The surface covered by this nanobody lay near the N-terminus of its target, a putative pterin-4-alpha-carbinolamine dehydratase from an Actinomycetota bacterium. It comprised a loop, a short helix and the following turn, plus the edge of a later helix.

Target sequence: MRYTPLDDEAARALPQLADWNIGDGSISREFQLRSFAVIADFVRDVISASDRLDHHPDIDIRYPNRVFIRVTTHAVGGLSTHDVELATEIDSISRRV

Starting nanobody: QVQLQESGGGLVQAGGSLRLSCAASGSILGIYYTGWYRQAPGKQRELLASIDSGGITDYADSVKDRFTISRDNAKNTVYLQINSLKPEDTAVYYCNSIIIGEDGIGRVYWGQGTQVTVSS

Predicted starting complex, target first:
Amino acid sequence: MRYTPLDDEAARALPQLADWNIGDGSISREFQLRSFAVIADFVRDVISASDRLDHHPDIDIRYPNRVFIRVTTHAVGGLSTHDVELATEIDSISRRV
Amino acid sequence: QVQLQESGGGLVQAGGSLRLSCAASGSILGIYYTGWYRQAPGKQRELLASIDSGGITDYADSVKDRFTISRDNAKNTVYLQINSLKPEDTAVYYCNSIIIGEDGIGRVYWGQGTQVTVSS
């Protein structure tokens, strides 16, 4: 696996991460969905994309309609280009659900 | 030490074209991402175009029909072709790159900027 480490300042410069909170070697975002039931669709698609990309986030589901996602690359002790790729895909999924 | 330098600006008549260059120098392994920005006096810096390491590009709506971003990995250089220039395109143009250094870590660099002035 080719993880290219990125420092936090480089991650902050990427427009595709504009809606993500960046710090301490991780990126995170809270998604507020239309309903609790829509969470199942969102999380299913996020897990599917994570398996396809072989990069997995922490997913925290909060009643009634929120999902908090945190992504980091343990292998490099911080952020990598794979975090950016997964976050970009997750944002795309959020626009479809 | 890694450096990023813009060139290719200047004075041009409306309707003209320029090719801006953003060259990375120093001990680098490659460029992960480059964004071209501009800033006119009294305005916020705006993102115009970007290109990633895989060659995927993105453009601001205001310029997508007139500007083209490209990269030459052998020269560690990213270009912005700016066509059909209008007086409102007058600004300092900056590049911002995430460059992977010898230590394998991607870090952000800004160039000093190159002035583009479009006369009517």

Numbering runs sequentially along each chain, not by an antibody scheme. All structures and binding effects here were computed, and however plausible, none was measured.

At the start, the binder's CDR3 ran along target Thr4, Pro5 and Asp7 and rested on Glu9, Ala10, Ala13 and Leu14. From CDR1, Tyr32 met target Leu6, Leu14 and Thr81, while Tyr33 and framework Leu47 covered target Pro15. Each variant was built from the reference, the best design up to that point, and compared with it.

## Variant 1

With G106L in CDR3, the modelled interaction became much stronger. Glycine had offered only backbone hydrogen bonds to target Pro5 and Asp7. Leucine kept these and added side-chain contact with target Thr4 and Leu6, plausibly burying nonpolar surface that glycine could not. Binder Arg107 also gained a salt bridge to target Asp7, while Tyr32 lost touch with target Leu6. This became the reference.

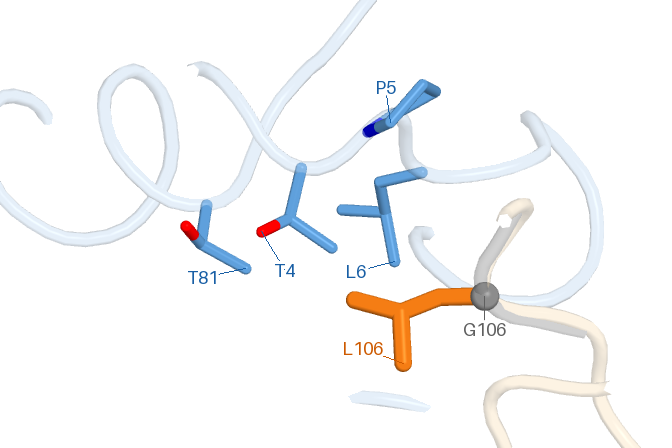
G106L near target Thr4, Pro5, Leu6 and Thr81, with the old side chain gray, the new one orange and target residues blue. These views use one predicted model apiece and draw its polar contacts as dashes; the text goes by what most predictions agree on, which may be fewer bonds.

## Variant 2

N96K/L106N ranked far lower and was dropped. Lys96 hydrogen-bonded to the backbone of target Ala13, a residue that asparagine had only grazed. Asn106 added a hydrogen bond to the target's Pro5 backbone and still touched Leu6, but lost Thr4. The new polar bonds may have been poor compensation for leucine's hydrophobic fit.

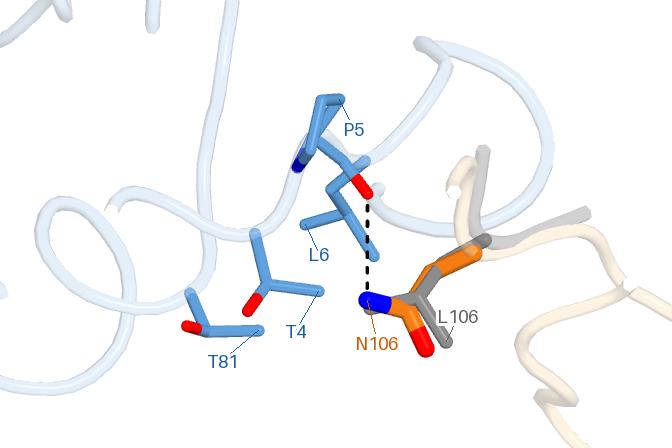
L106N beside target Thr4, Pro5 and Leu6.

## Variant 3

G30S/Y33A, both in CDR1, left the ranking essentially unchanged, so the reference stayed. Position 30 had no lasting contact either way. Alanine gave up the tyrosine's hold on target Pro15 and only brushed Leu14, while binder Ile98 picked up target Ala13. The aromatic ring therefore seemed dispensable here.

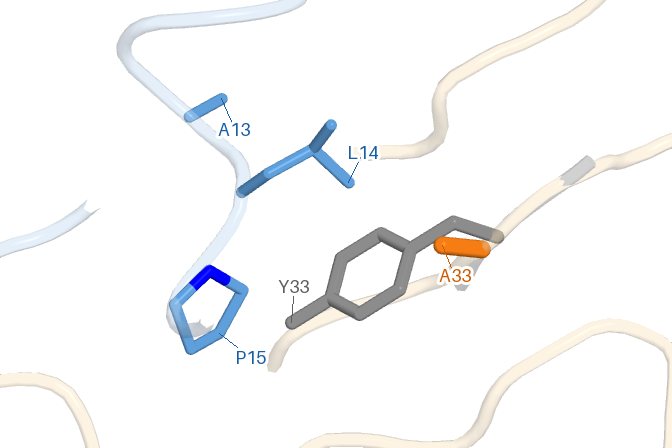
Y33A near target Ala13, Leu14 and Pro15.

## Variant 4

I98R/G104F ranked much lower, with no reliable placement on the target, and was discarded. Ile98 had rested against target Ala10 and Leu14, a nonpolar patch probably ill suited to arginine's charge. Gly104 had skimmed target Thr4 and Pro5, where a ring might have crowded the loop.

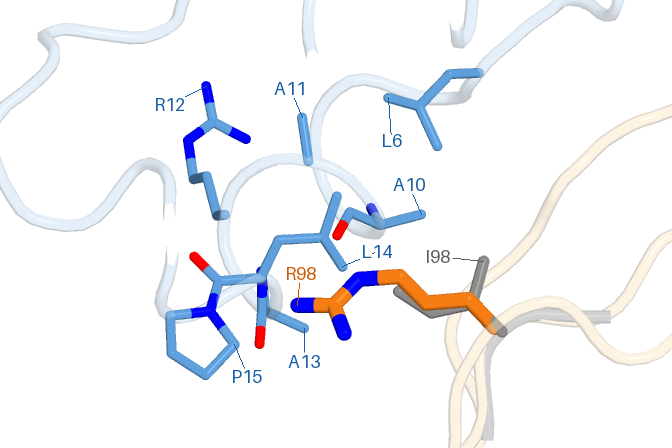
I98R overlaid on the earlier pose, near target Ala10 and Leu14.

## Variant 5

Y32N/G104P/L106Y fell far below the reference and was rejected. Its binding geometry was uncertain, so only the former contacts offered clues. The variant removed the ring lying against target Leu14 and Thr81, stiffened CDR3 with proline, and put a larger side chain by target Thr4 and Leu6.

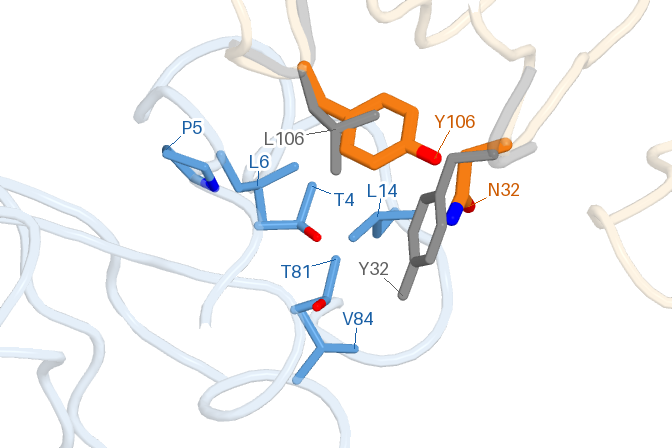
L106Y and Y32N with target Thr4, Leu6, Leu14 and Thr81.

## Variant 6

For G104A/R107F, the modelled interaction was much weaker and the pose unresolved, leaving the reference in place. Phenylalanine could not reproduce arginine's salt bridge with target Asp7. Alanine might also have restricted a backbone bend that glycine allowed, but the two effects could not be separated.

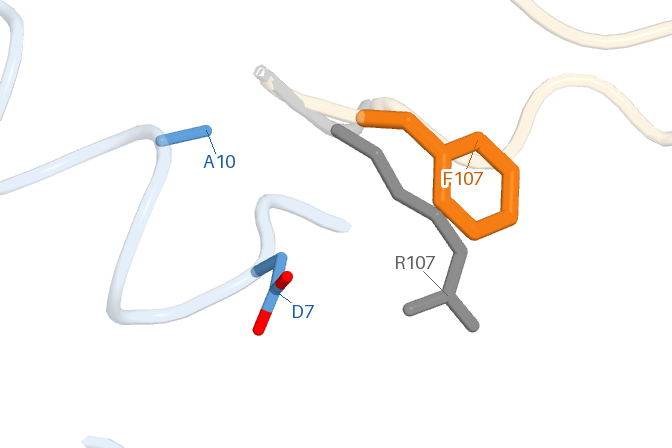
R107F superimposed on the earlier pose, by target Asp7 and Ala10.

## Variant 7

I98S/I100F/L106Y also ranked far lower and was set aside, lacking a trustworthy pose. Serine removed most of the hydrocarbon that had covered target Ala10 and Leu14. Meanwhile, aromatic rings replaced both aliphatic side chains touching target Thr4, perhaps overfilling that space.

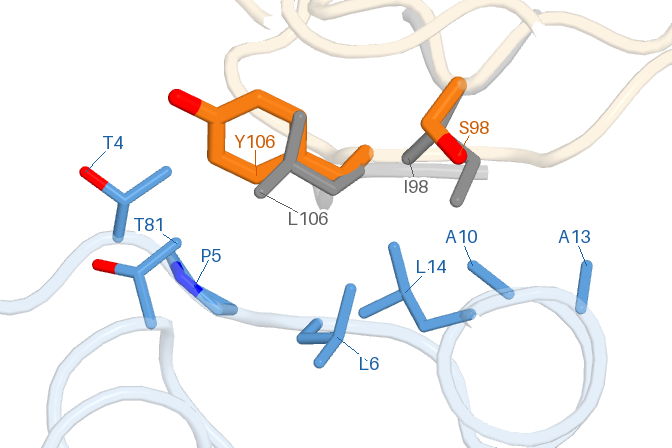
L106Y and I98S placed on the earlier pose, with target Thr4, Leu6, Ala10 and Leu14.

## Variant 8

Y33V/G104L/L106F dropped steeply in rank, gave no dependable complex and was not kept. Shrinking binder Tyr33, which lay on target Leu14 and Pro15, had been tolerated before. That cast more suspicion on the added bulk at 104 and 106, beside the target's Thr4 to Leu6 stretch.

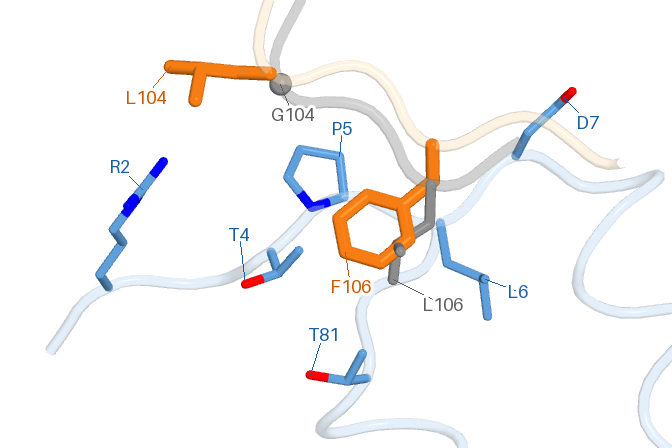
L106F and G104L overlaid on the earlier pose, along target Thr4, Pro5 and Leu6.

## Variant 9

I98L/L106V weakened the modelled interaction, and the reference held. Leu98 met target Ala10 and Leu14 just as isoleucine had. Val106 retained the backbone bonds and target Leu6 but no longer reached Thr4, and the salt bridge from binder Arg107 disappeared. Valine may simply have been too short, although it was not tested alone.

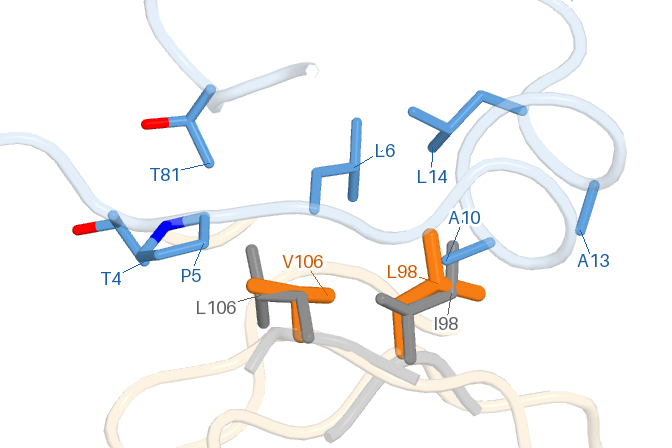
L106V and I98L against target Thr4, Leu6, Ala10 and Leu14.

## Variant 10

T34S/D52N ranked higher and became the new reference. Neither position, in CDR1 and CDR2 respectively, touched the target consistently before or after. One substitution removed a methyl group and the other a negative charge, but the contacts did not explain the gain.

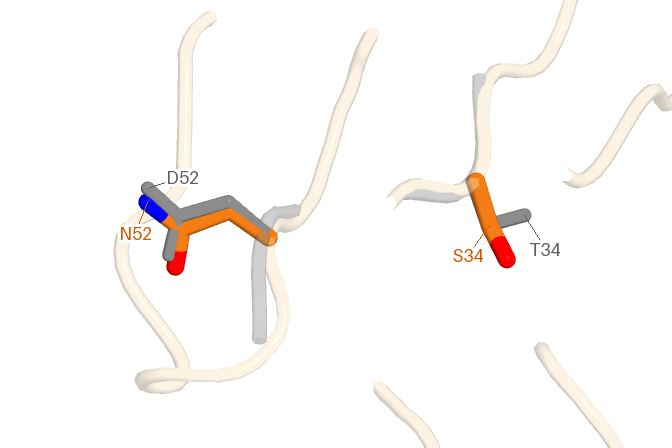
T34S and D52N, with no target residue close enough to draw.

## Variant 11

N96G/I98L/I105L ranked far lower, without a credible pose, and went no further. Asn96 had hardly touched target Ala13, whereas the isoleucines had covered target Ala10, Leu14 and Pro5. Leucine preserved their hydrophobicity, so altered branching or a looser CDR3 base might have been responsible.

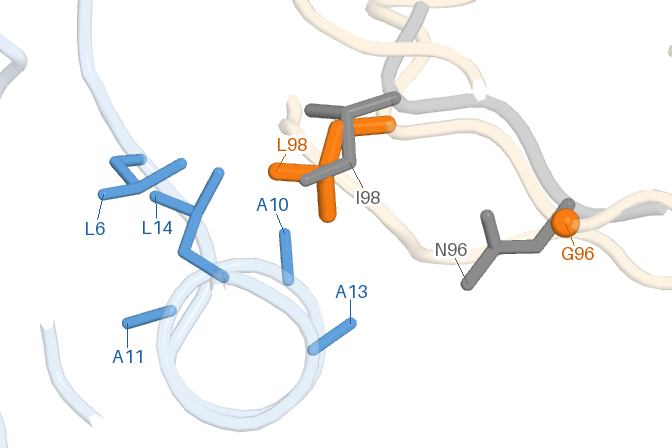
I98L and N96G set onto the earlier pose, near target Ala10, Ala13 and Leu14.

## Variant 12

Under N96W/I100T/I105V, the modelled interaction weakened sharply, so the reference remained. Trp96 reached target Pro15, binder Tyr33 gained target Gln16, and Val105 still met target Pro5. However, Thr100 nearly lost target Thr4, and binder Arg107 touched target Asp7 without a salt bridge. Those losses apparently outweighed the additions.

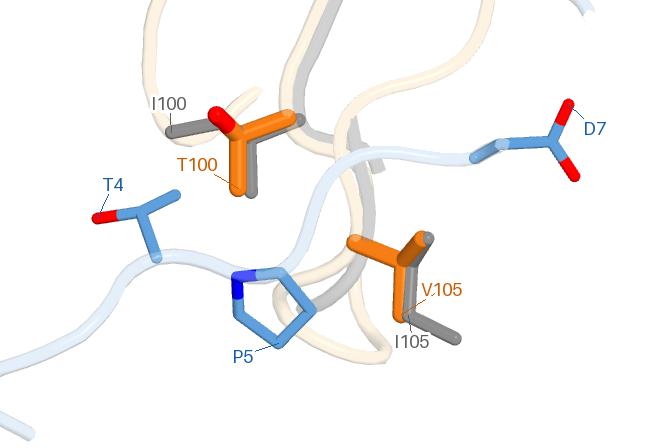
I105V and I100T beside target Thr4, Pro5 and Asp7.

## Variant 13

S53G/E102R made no appreciable difference to the ranking and was not adopted. Neither CDR2 position 53 nor CDR3 position 102 held a stable target contact in either form, which may be why even a charge reversal was tolerated.

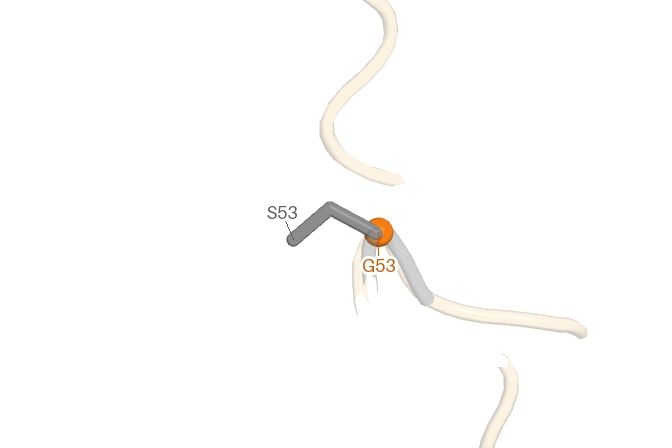
S53G, with no target residue near enough to show.

## Variant 14

Y33R/I105F/L106V ranked well below the reference, by a large margin, and was abandoned with its pose in doubt. It introduced a charge where tyrosine had covered target Leu14 and Pro15, enlarged the side chain on target Pro5, and shortened the one spanning target Thr4 and Leu6. Any of these could have contributed.

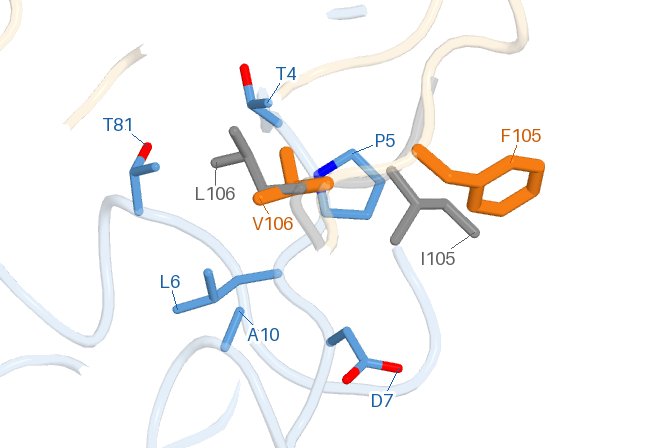
L106V and I105F mapped onto the earlier pose, by target Thr4, Pro5 and Leu6.

## Variant 15

G30S/I100L/E102R strengthened the modelled interaction and was carried forward as the reference. Leu100 lay against target Thr4, as isoleucine had, while positions 30 and 102 still lacked steady contacts. Both of those substitutions had appeared in neutral variants, hinting at a better fit for leucine, though no variant isolated it.

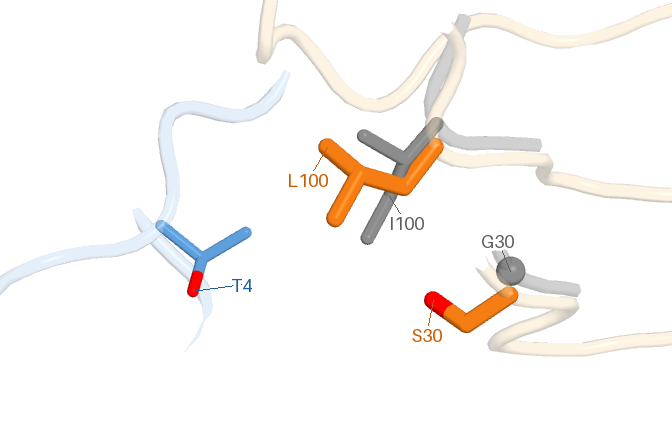
I100L and G30S, with target Thr4.

## Variant 16

R107W/V108N ranked much lower and was not retained. Tryptophan leaned on target Asp7 but could not pair with its charge, and binder Ile105 lost a contact it had acquired with that aspartate. Valine had spanned target Glu9, Ala10 and Ala13, whereas asparagine kept only Ala10, probably a poorer match for this methyl-rich helix face.

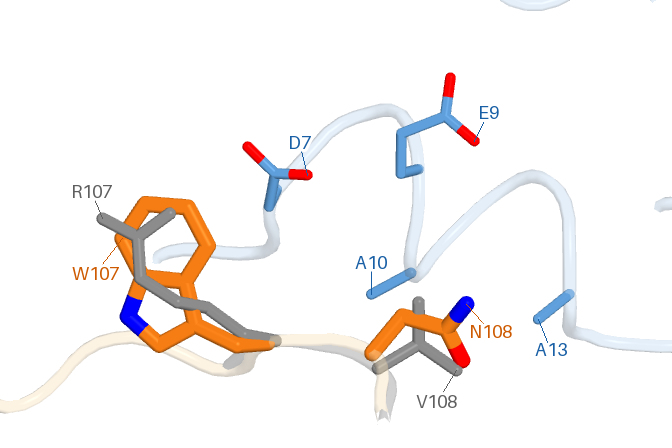
R107W and V108N facing target Asp7, Glu9, Ala10 and Ala13.

## Variant 17

L106M/R107D/V108L gave a far weaker modelled interaction and no convincing pose, so the reference stood. Aspartate replaced the salt-bridging arginine with a charge likely to repel target Asp7. The flanking substitutions stayed hydrophobic but reshaped the side chains that had met target Leu6 and the helix around Ala10.

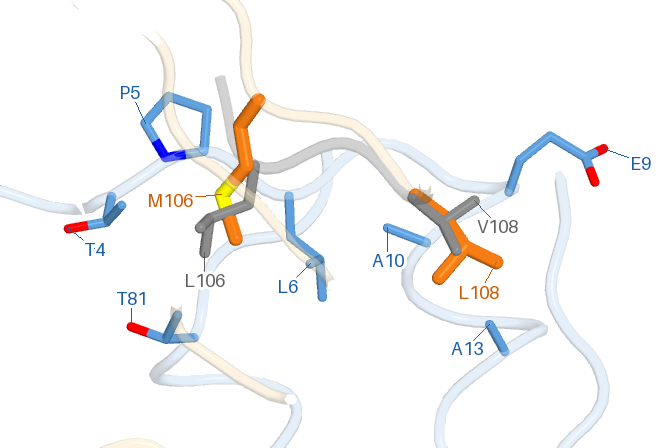
L106M and V108L overlaid on the earlier pose, near target Thr4, Leu6, Ala10 and Ala13.

## What the target favored

The best design overall was variant 15, carrying G30S/T34S/D52N/I100L/E102R/G106L. It ranked far higher than the start, with a confidently predicted interface.

Final nanobody: QVQLQESGGGLVQAGGSLRLSCAASGSILSIYYSGWYRQAPGKQRELLASINSGGITDYADSVKDRFTISRDNAKNTVYLQINSLKPEDTAVYYCNSIILGRDGILRVYWGQGTQVTVSS

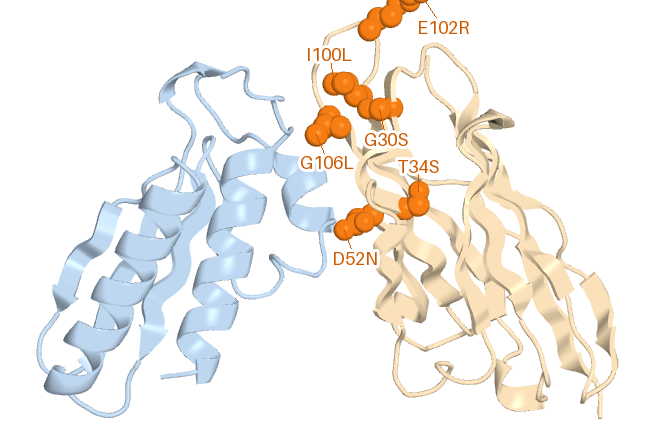
The final complex, with the target pale blue, the binder pale orange and side chains differing from the start as orange spheres.

The predictions favored a mainly aliphatic CDR3 laid along the target's N-terminal loop and helix. The clearest preference was for leucine at binder position 106, covering target Thr4 and Leu6 while its backbone bonded to Pro5 and Asp7. Beside it, Arg107 supplied a positive partner for target Asp7.

The favored design also placed medium-sized hydrophobic residues around this core: Leu100 on target Thr4, Ile105 on Pro5, Ile98 on Ala10 and Leu14, and Val108 on the helix face. Binder Tyr32 covered target Leu14 and Thr81, and Leu47 and the apparently less critical Tyr33 covered target Pro15.

Although mostly drawn from combined substitutions, the predictions argued against replacing binder Gly104, Asn96 or Arg107, putting aromatic rings at 100, 105 or 106, and making 98, 100, 106 or 108 polar.